# Designing a minibinder against a thioredoxin family protein

A cysteine marks the most recognizable spot on this target, the first of the two in a Cys-Gly-Val-Cys motif. In thioredoxin-like proteins, a motif of this kind typically forms the redox-active site. The target is a thioredoxin family protein from Halothiobacillus sp., and the binder is a 63-residue minibinder meant to cover the surface around that motif.

Target sequence: MGNGFYPDEWANVELKHLMQGSTLKQQTMDELKAAHPALFVLFGGIHCGVCQVIKPKLETLLSKNFPDIAFVYFDCEQHPDICGQSRVFSLPTIRFFLEGQLSLEKSRVFSLKELAQDIDRLYRLWHQ

Starting binder sequence: MIYSLEELKKIVINFPMEVKEEDKDLIKNVKSKEELLEVLEMLIKKDPDNEDYQILYQFVKSQ

Co-folded model of the target and the binder:
Amino acid sequence: MGNGFYPDEWANVELKHLMQGSTLKQQTMDELKAAHPALFVLFGGIHCGVCQVIKPKLETLLSKNFPDIAFVYFDCEQHPDICGQSRVFSLPTIRFFLEGQLSLEKSRVFSLKELAQDIDRLYRLWHQ
Amino acid sequence: MIYSLEELKKIVINFPMEVKEEDKDLIKNVKSKEELLEVLEMLIKKDPDNEDYQILYQFVKSQ
């Protein structure tokens, strides 16, 4: 069923639909982590201008340099429940997972060069 | 979303894979959006194959 800080009085709801709602959103992240040993998630939004500029750059950078890393984008206006349960409080936010464990997180303003260097280092260590 | 000049400077510095230190200094020292656009035009001329500065120019201009 749900996880995290879910109060009992909620459980019927959403989970009520419960359960379908909140649980499905949590399951979506858990399913992505399980399906992709290396997973890069970008949280953004249509009204986040910088998100719209970095998204295609990140897609190209990852597909070209790290084709085995899955790239997933969530628009937090279209998926407010996923971003809420992920505790995304600022945009853009990136999270890089290796074997389901969060290995790197950056928010708002970050160097794309440094991001690529950090991913390269973590990815190489992971393949040792 | 509305970006201050200081936020625009940080975006311009952090988006490209490479920004020379002298160019970072030019970006940091602009005093207006118009000056930032002038610096970006110069950077485009210096490195015309680098799409990053063209993308940044259009982004800053739209703000």
């Amino acid at each position: 069923m749900g996880n995290g800080f879910y109060p009992d009085e909620w459980a019927n709801v959403e989970l009520k639909h419960l359960m379908q709602g909140s649980t499905l959103k949590q399951q979506t992240m858990d399913e992505l982590k399980a399906a992709h040993p290396a997973l890069f998630v970008l949280f953004g939004g249509i009204h986040c201008g910088v998100c719209q500029v970095i998204k295609p750059k990140l897609e190209t950078l990852l597909s070209k340099n790290f084709p085995d890393i899955a790239f997933v984008y969530f628009d937090c206006e279209q998926h407010p429940d996923i971003c809420g349960q992920s505790r995304v409080f600022s945009l853009p936010t990136i999270r890089f997972f290796l074997e389901g464990q969060l290995s790197l997180e950056k928010s708002r303003v970050f160097s794309l060069k440094e991001l690529a260097q950090d991913i390269d280092r973590l990815y190489r260590l992971w393949h040792q | 979303m509305i970006y201050s000049l200081e936020e625009l400077k940080k975006i311009v510095i952090n988006f490209p894979m490479e920004v020379k230190e002298e160019d970072k200094d030019l970006i940091k020292n602009v005093k207006s959006k118009e000056e930032l656009l002038e610096v970006l035009e110069m950077l485009i001329k210096k490195d015309p194959d680098n799409e990053d500065y063209q993308i940044l120019y259009q982004f800053v201009k739209s703000q």

That cysteine is the target's Cys48. Around it lie the target's Gly49, Val50, Val53, Ile54 and Lys57 on one helix, the loop residues Leu91 and Arg108 to Ser111, and then Leu112 and Lys113. The site is a greasy groove with positive charges at its edges.

The starting binder was modelled with Phe15, on its first helix, against Val53, Ile54, Lys57 and Leu112. Its Glu7 paired with Arg108, Glu18 with Lys113 and Asp52 with Lys57. Phe59, on helix 4, covered Gly49, Val50 and Val53.

Both the structures and the shifts in binding described here were computed; none was measured in a laboratory. Each trial altered the best design so far, called the reference.

## Trial 1: Met1→Gln and Phe59→Met

Assessed with Met1→Gln and Phe59→Met together, the binder was predicted to outperform the reference, and it became the new one. Met1, in the N-terminal loop, had made only slight contact with the target. Gln1 formed a backbone-to-backbone hydrogen bond with His47 and rested on Cys48. On helix 4, Met59 kept Val50 and Val53 but gave up Gly49. Tyr3 lost its hydrogen bonds to the backbone of Gly49 and Val50, while reaching Arg108. Methionine is more flexible than phenylalanine, which may have helped it fit, but this pair cannot say which substitution mattered.

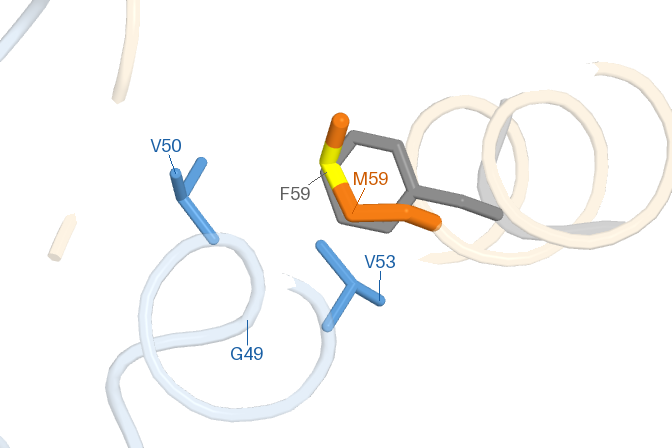
Phe59→Met, with the old side chain in gray, the new one in orange and the target's Gly49, Val50 and Val53 in blue. Only one of the repeated predictions is pictured each time, with dashes for its possible hydrogen bonds; the text goes by what most predictions agree on, which may be fewer bonds.

## Trial 2: Asn14→Gln

A change was made to the binder's first helix: Asn14→Gln. The predicted outcome for binding was a steep decline, so the reference stood. Asn14 had touched the target's Phe110 and Ser111 and shared a backbone-to-backbone hydrogen bond with Leu112. With Gln14, the model could not place the binder reliably, so there are no new contacts to compare. Glutamine keeps the same amide group on a longer side chain, and that extra length may be what the site resisted.

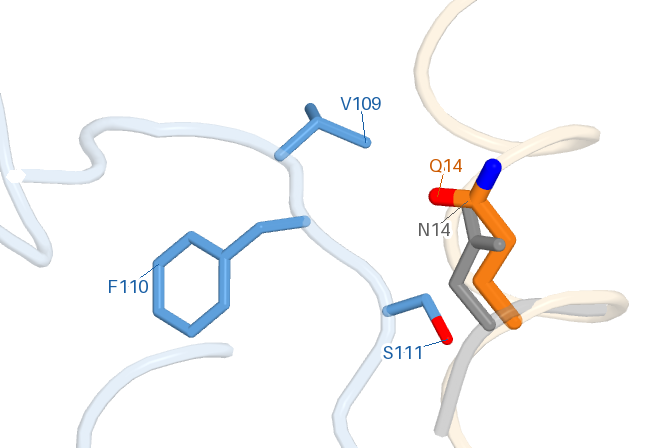
Asn14→Gln beside the target's Val109, Phe110 and Ser111.

## Trial 3: Ile11→Tyr and Glu18→Arg

Together, Ile11→Tyr and Glu18→Arg were predicted to render the binder far less potent at binding the target. The reference was kept. Ile11, on helix 1, had nestled against Val50 and Val109. Glu18, in the loop that follows, had formed a salt bridge with Lys113. No trustworthy pose emerged for the variant. Arginine would bring a positive charge toward the positive Lys113, a likely source of repulsion, though the larger Tyr11 may share the blame.

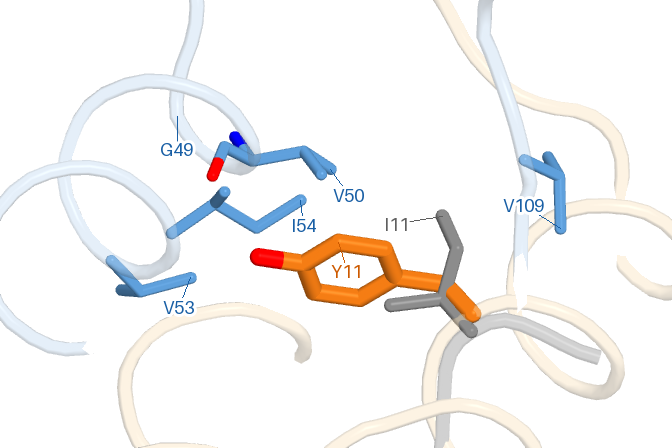
Ile11→Tyr, laid onto the earlier design's pose, with the target's Gly49, Val50, Val53, Ile54 and Val109.

## Trial 4: Gln1→Met and Phe15→Leu

For Gln1→Met with Phe15→Leu, the model expected binding to fall sharply, and the reference did not change. The first substitution restored the starting residue in the N-terminal loop, where Gln1 had bonded to His47 through its backbone and touched Cys48. The second altered helix 1, where Phe15 had met Val53, Ile54, Lys57 and Leu112. The placement of this variant was too uncertain to read contacts from. Leucine is smaller than phenylalanine and has no aromatic ring, so it may have filled the groove less well, but the two effects remain entangled.

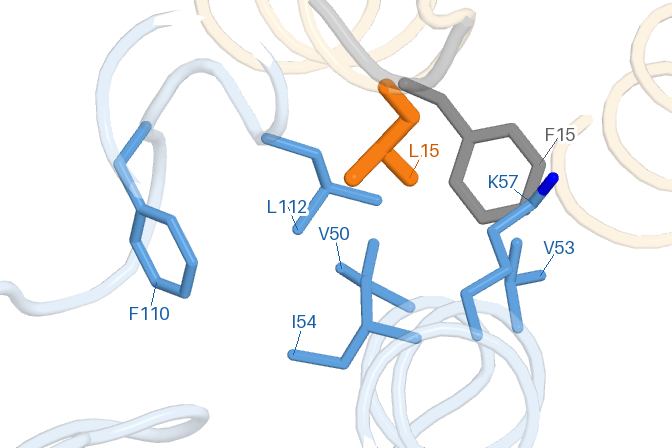
Phe15→Leu near the target's Val50, Val53, Ile54, Lys57, Phe110 and Leu112.

## Trial 5: Lys10→Glu and Phe15→Leu

Modeling suggested that, upon Lys10→Glu and Phe15→Leu, the binder lost a great deal of affinity for the target. The reference carried on unchanged. This time the contacts could be read. On helix 1, Lys10 had only grazed Val109, whereas Glu10 lay against it. Leu15 held on to Val53, Ile54 and Leu112 but no longer reached Lys57. Elsewhere, Gln1 lost its bond to His47, Asn14 its contact with Phe110, and Met17 its contact with Leu61. The smaller Leu15 is a plausible cause, though Glu10 cannot be cleared.

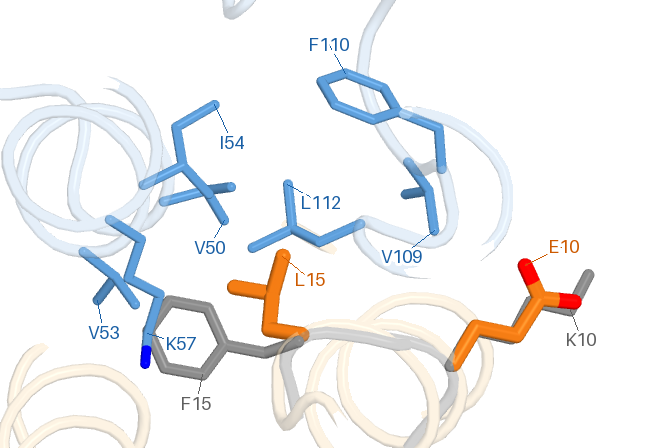
Phe15→Leu and Lys10→Glu, with the target's Val50, Val53, Ile54, Lys57, Val109, Phe110 and Leu112.

## Trial 6: Ile2→Val and Asn14→His

Assessed with Ile2→Val and Asn14→His, the binder was predicted to underperform the reference, which therefore stayed in place. Ile2, in the N-terminal loop, had used its backbone to hydrogen-bond with Arg108, and Val2 did the same. On helix 1, His14 matched Asn14 contact for contact: Phe110, Ser111 and the backbone bond with Leu112. These contacts do not explain the decline, and neither substitution can be singled out.

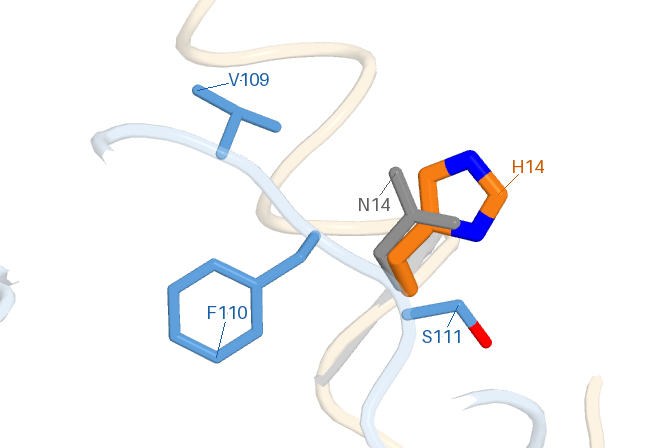
Asn14→His beside the target's Val109, Phe110 and Ser111.

## Trial 7: Phe15→Trp and Glu18→Val

Two changes were made to the binder: Phe15→Trp on helix 1 and Glu18→Val in the loop after it. The predicted outcome for binding was a severe decline, and the reference remained. Phe15 had been in contact with Val53, Ile54, Lys57 and Leu112, and Glu18 had been paired with Lys113. The variant gave no dependable pose. Valine carries no charge, so it could not have kept the salt bridge with Lys113. The bulkier tryptophan is an equally open suspect.

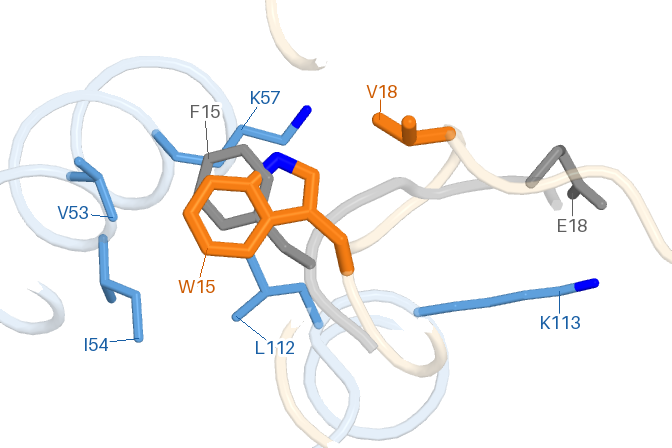
Phe15→Trp and Glu18→Val, laid onto the earlier design's pose, with the target's Val53, Ile54, Lys57, Leu112 and Lys113.

## Trial 8: Glu18→Gly and Gln63→Ala

Glu18→Gly with Gln63→Ala was predicted to render the binder much less potent at binding the target. The reference was retained. Gln63, at the C-terminal end, had made only marginal contact with Gly49, while Glu18 had both touched Lys113 and formed a salt bridge with it. Again the model settled on no reliable arrangement. Glycine has no side chain with which to answer Lys113's charge, which makes position 18 the likelier culprit, though not a proven one.

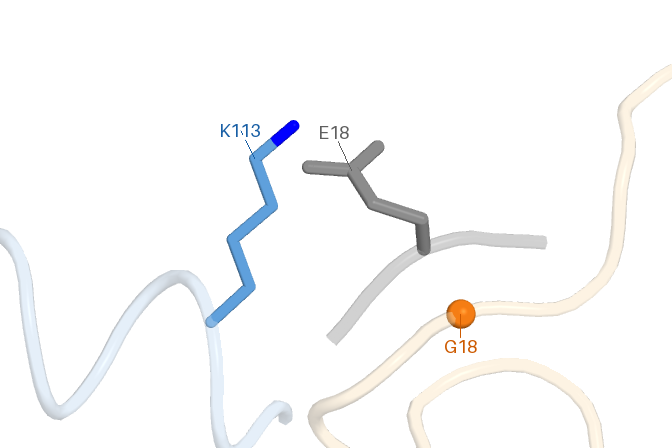
Glu18→Gly, laid onto the earlier design's pose, with the target's Lys113.

## Trial 9: Glu7→Arg

For Glu7→Arg, the model expected binding to fall heavily, leaving the reference as it was. Glu7, on helix 1, had formed a salt bridge with the target's Arg108. The variant could not be positioned with confidence. The substitution swaps a negative charge for a positive one opposite a positive residue, so attraction probably gave way to repulsion. Because nothing else changed, the result belongs to this position alone.

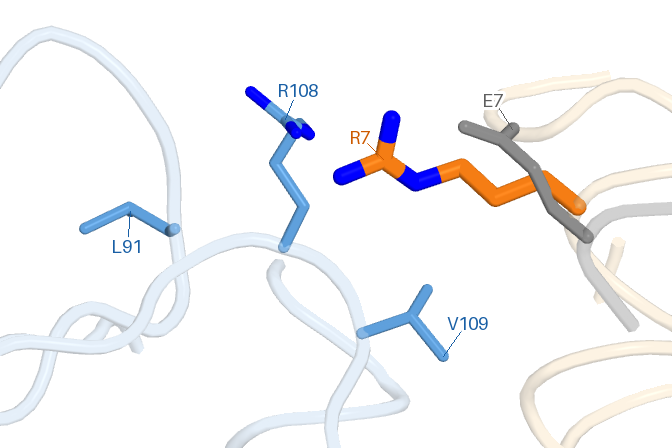
Glu7→Arg near the target's Leu91, Arg108 and Val109.

## Trial 10: Gln1→Ser

Modeling suggested that, upon Gln1→Ser, the binder retained its affinity for the target. With no gain to carry forward, the reference kept Gln1. In the N-terminal loop, Ser1 preserved the backbone-to-backbone bond with His47 but no longer touched Cys48. The shorter side chain probably gave up a contact that was worth little.

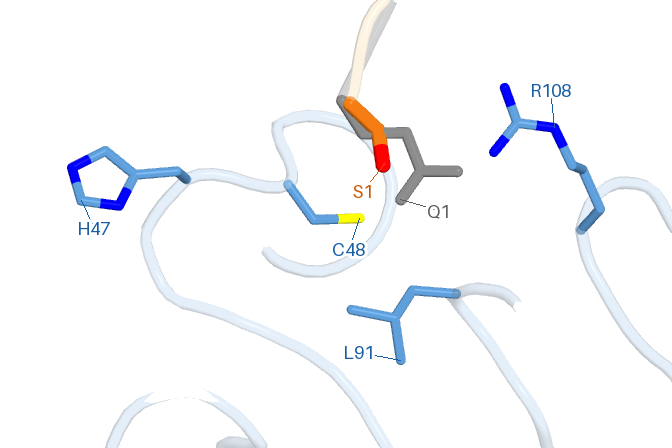
Gln1→Ser with the target's His47, Cys48, Leu91 and Arg108.

## Trial 11: Asn14→Gly

Assessed with Asn14→Gly, the binder was predicted to outperform the reference, and Gly14 was carried forward. On helix 1, Gly14 gave up the side-chain contacts with Phe110 and Ser111 but kept the backbone bond with Leu112. Glu7 and Lys10 both came to rest on Val109, while Gln1 lost its bond to His47 and Glu18 made less contact with Lys113. Removing the side chain may have relieved crowding, an inference that also suits the poorer showing of Gln14 and His14.

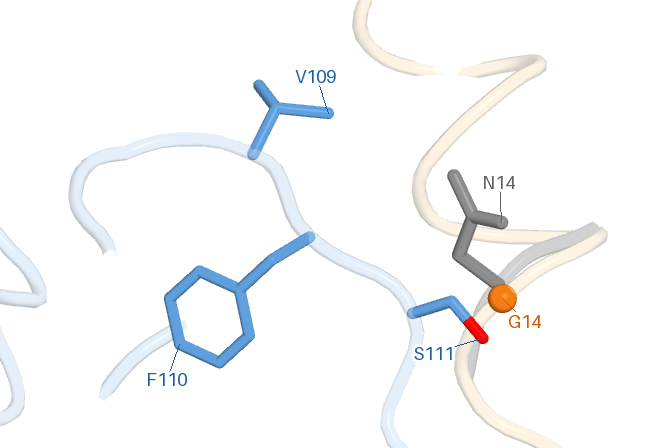
Asn14→Gly beside the target's Val109, Phe110 and Ser111.

## Trial 12: Met59→Phe

A change was made to the binder's helix 4: Met59→Phe, restoring the starting residue. The predicted outcome for binding was a large decline, so the reference kept Met59. Met59 had covered Val50 and Val53. Phe59 touched Gly49 and Val50 instead, and Tyr3 lost its hydrogen bond to the backbone of Leu91. The stiffer aromatic ring may suit this spot less well than methionine's flexible chain. As a single substitution, this trial ties the effect to position 59, at least in this version of the binder.

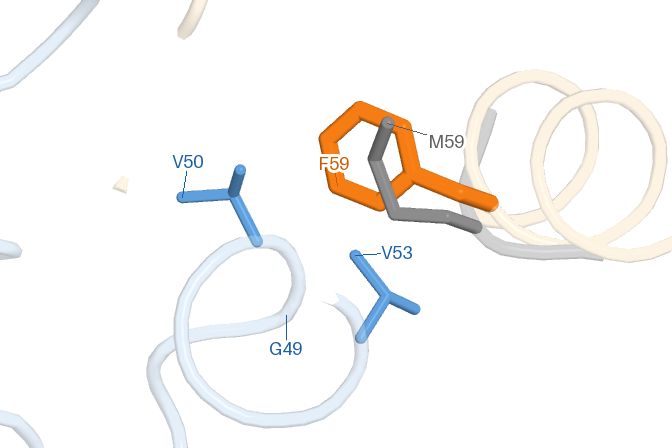
Met59→Phe with the target's Gly49, Val50 and Val53.

## Trial 13: Ile2→Phe and Ile11→Val

Ile2→Phe and Ile11→Val together were predicted to render the binder more potent at binding the target, and both entered the reference. Phe2, in the N-terminal loop, kept the backbone hydrogen bond to Arg108. Val11, on helix 1, still met Val50 and Val109. Gln1 regained contact with Cys48, and Glu18 with Lys113. Valine is slightly smaller than isoleucine and just as greasy, so it may simply have fitted a little better. The contacts do not show how the gain divides between the two.

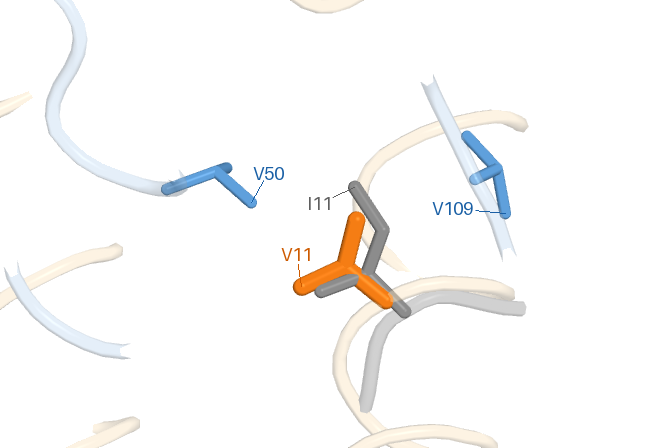
Ile11→Val with the target's Val50 and Val109.

## Trial 14: Glu7→Arg

For Glu7→Arg, tried now in the updated binder, the model expected binding to fall dramatically. The reference was unaltered. Glu7 had by this point added contact with Val109 to its salt bridge with Arg108. With Arg7, the pose was once more unreliable. Like charges facing each other remain the simplest explanation.

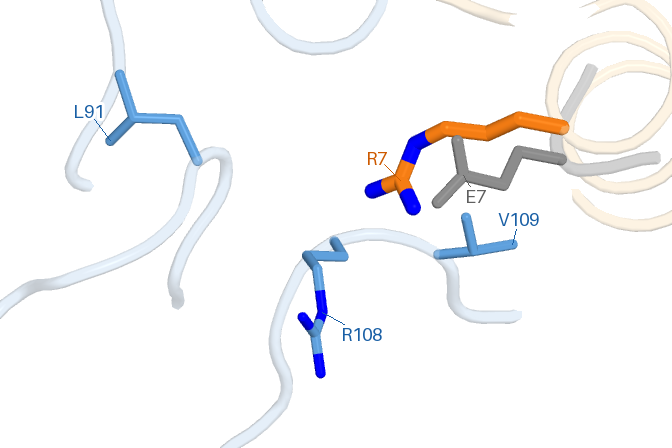
Glu7→Arg, in the updated binder, near the target's Leu91, Arg108 and Val109.

## Trial 15: Gln1→Tyr and Phe15→Leu

Modeling suggested that, upon Gln1→Tyr and Phe15→Leu, the binder lost much of its affinity for the target. The reference persisted. In the N-terminal loop, Tyr1 stayed on Cys48 and Leu91 but lost the hydrogen bonds Gln1 had made with His47 and Arg108. On helix 1, Leu15 lost Lys57 while keeping Val53, Ile54 and Leu112, and Met17 let go of Leu61. Leucine's smaller size may again be the problem, with the caveat that Tyr1 came along too.

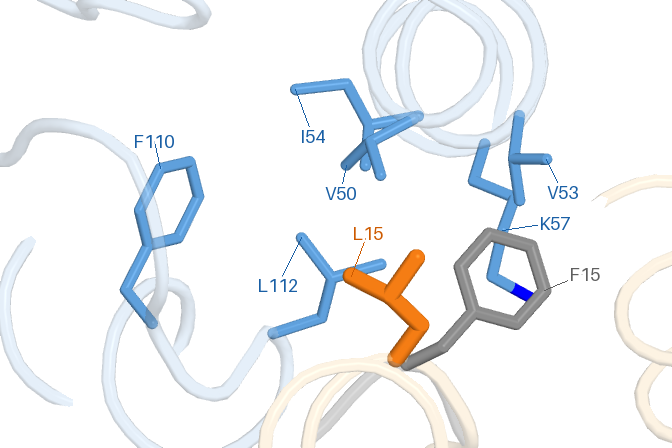
Phe15→Leu, in the updated binder, near the target's Val50, Val53, Ile54, Lys57, Phe110 and Leu112.

## Trial 16: Gly14→Tyr and Met17→Tyr

Assessed with Gly14→Tyr and Met17→Tyr, the binder was predicted to underperform the reference by a wide margin, and neither substitution was kept. On helix 1, Tyr14 gained Val109, Phe110 and Ser111 and held the backbone bond with Leu112. In the following loop, Met17 had touched Leu61, Leu112 and Lys113, but Tyr17 kept only Lys113. Lys10 also lost Val109. The new contacts at position 14 evidently did not compensate, perhaps because tyrosine is so much bulkier than glycine.

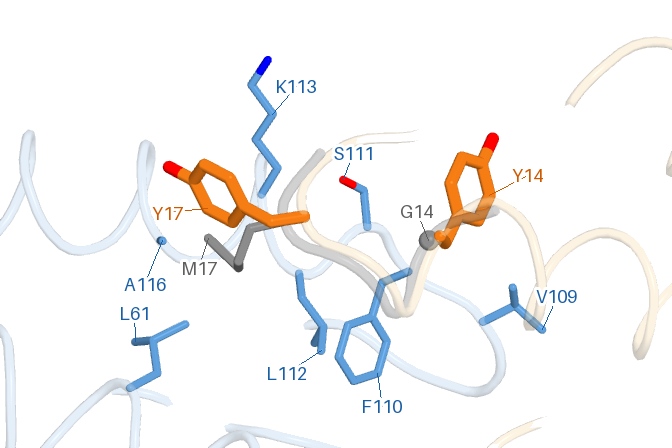
Gly14→Tyr and Met17→Tyr with the target's Leu61, Val109, Phe110, Ser111, Leu112, Lys113 and Ala116.

## Trial 17: Tyr3→Phe and Phe15→Tyr

Two changes were made to the binder: Tyr3→Phe in the N-terminal loop and Phe15→Tyr on helix 1. The predicted outcome for binding was a marked decline, far below the reference, which held. Tyr3 had hydrogen-bonded to the backbone of Leu91. Phe3 has no hydroxyl to make that bond, although it gained Cys48 and Val109. Tyr15 kept all four of Phe15's contacts, yet Glu18 lost its salt bridge with Lys113. The missing hydroxyl at position 3 may have contributed, but the pair leaves the cause unresolved.

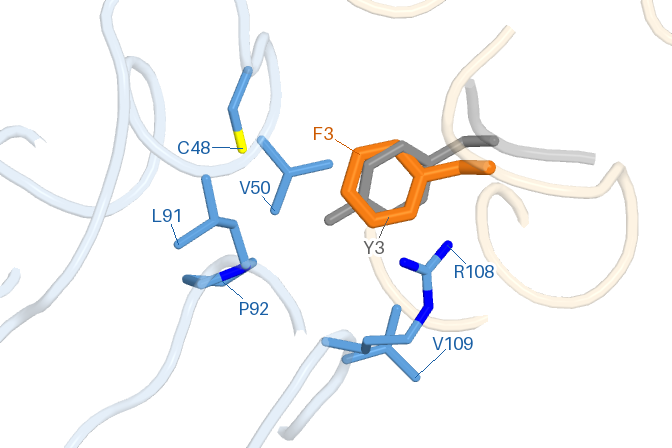
Tyr3→Phe with the target's Cys48, Val50, Leu91, Pro92, Arg108 and Val109.

## Trial 18: Gln1→Ser

Gln1→Ser, repeated in the updated binder, was predicted to render it neither more nor less potent at binding the target. The reference kept Gln1. Ser1 retained Cys48 but lost Leu91 and the hydrogen bonds with His47 and Arg108. That so much contact could go at no predicted cost suggests this end of the binder contributes little.

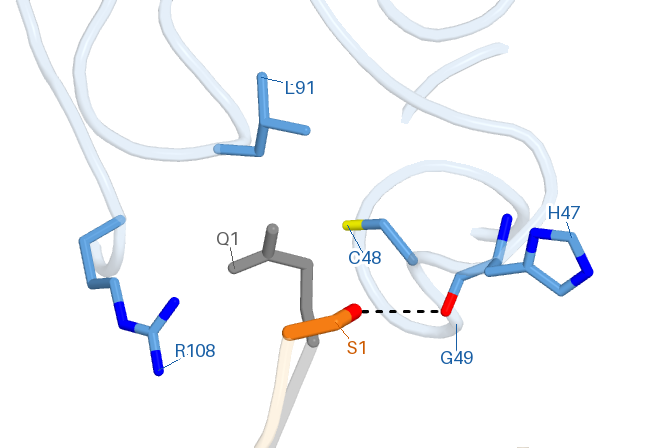
Gln1→Ser, in the updated binder, with the target's His47, Cys48, Gly49, Leu91 and Arg108.

## The final design

The best design was the one that emerged from trial 13, carrying Gln1, Phe2, Val11, Gly14 and Met59. It was predicted to bind far better than the starting binder.

Final binder sequence: QFYSLEELKKVVIGFPMEVKEEDKDLIKNVKSKEELLEVLEMLIKKDPDNEDYQILYQMVKSQ

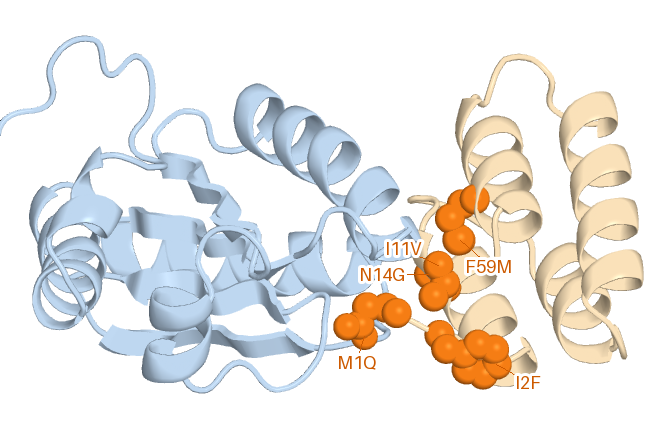
The whole final complex, with the target in pale blue, the binder in pale orange and the side chains that differ from the start as orange spheres.

## What this target wants from a binder

The predictions favor a greasy, closely fitted first helix with negative charges at its edges. The clearest charge lesson is at position 7, where glutamate faces the target's Arg108 and arginine alone failed twice. Position 18 seems to want glutamate opposite Lys113: arginine, valine and glycine all fared far worse, though always alongside another substitution. Asp52 pairs with Lys57 in the same way but was never tested.

At position 15, the predictions favor phenylalanine against Val53, Ile54, Lys57 and Leu112. Leucine, tryptophan and tyrosine all came with large declines, but never alone. Position 11 appears to suit a compact, branched side chain such as valine, and position 59 favors flexible methionine over phenylalanine. Met17 and Tyr3 look worth keeping, on the weaker evidence of one paired trial each.

Position 14 favors glycine and the backbone bond to Leu112. Larger side chains there are best avoided, even when they add contacts. Position 1 is forgiving, since serine did as well as glutamine. At position 2 the backbone makes the bond to Arg108, and phenylalanine is acceptable, though its own contribution is unknown.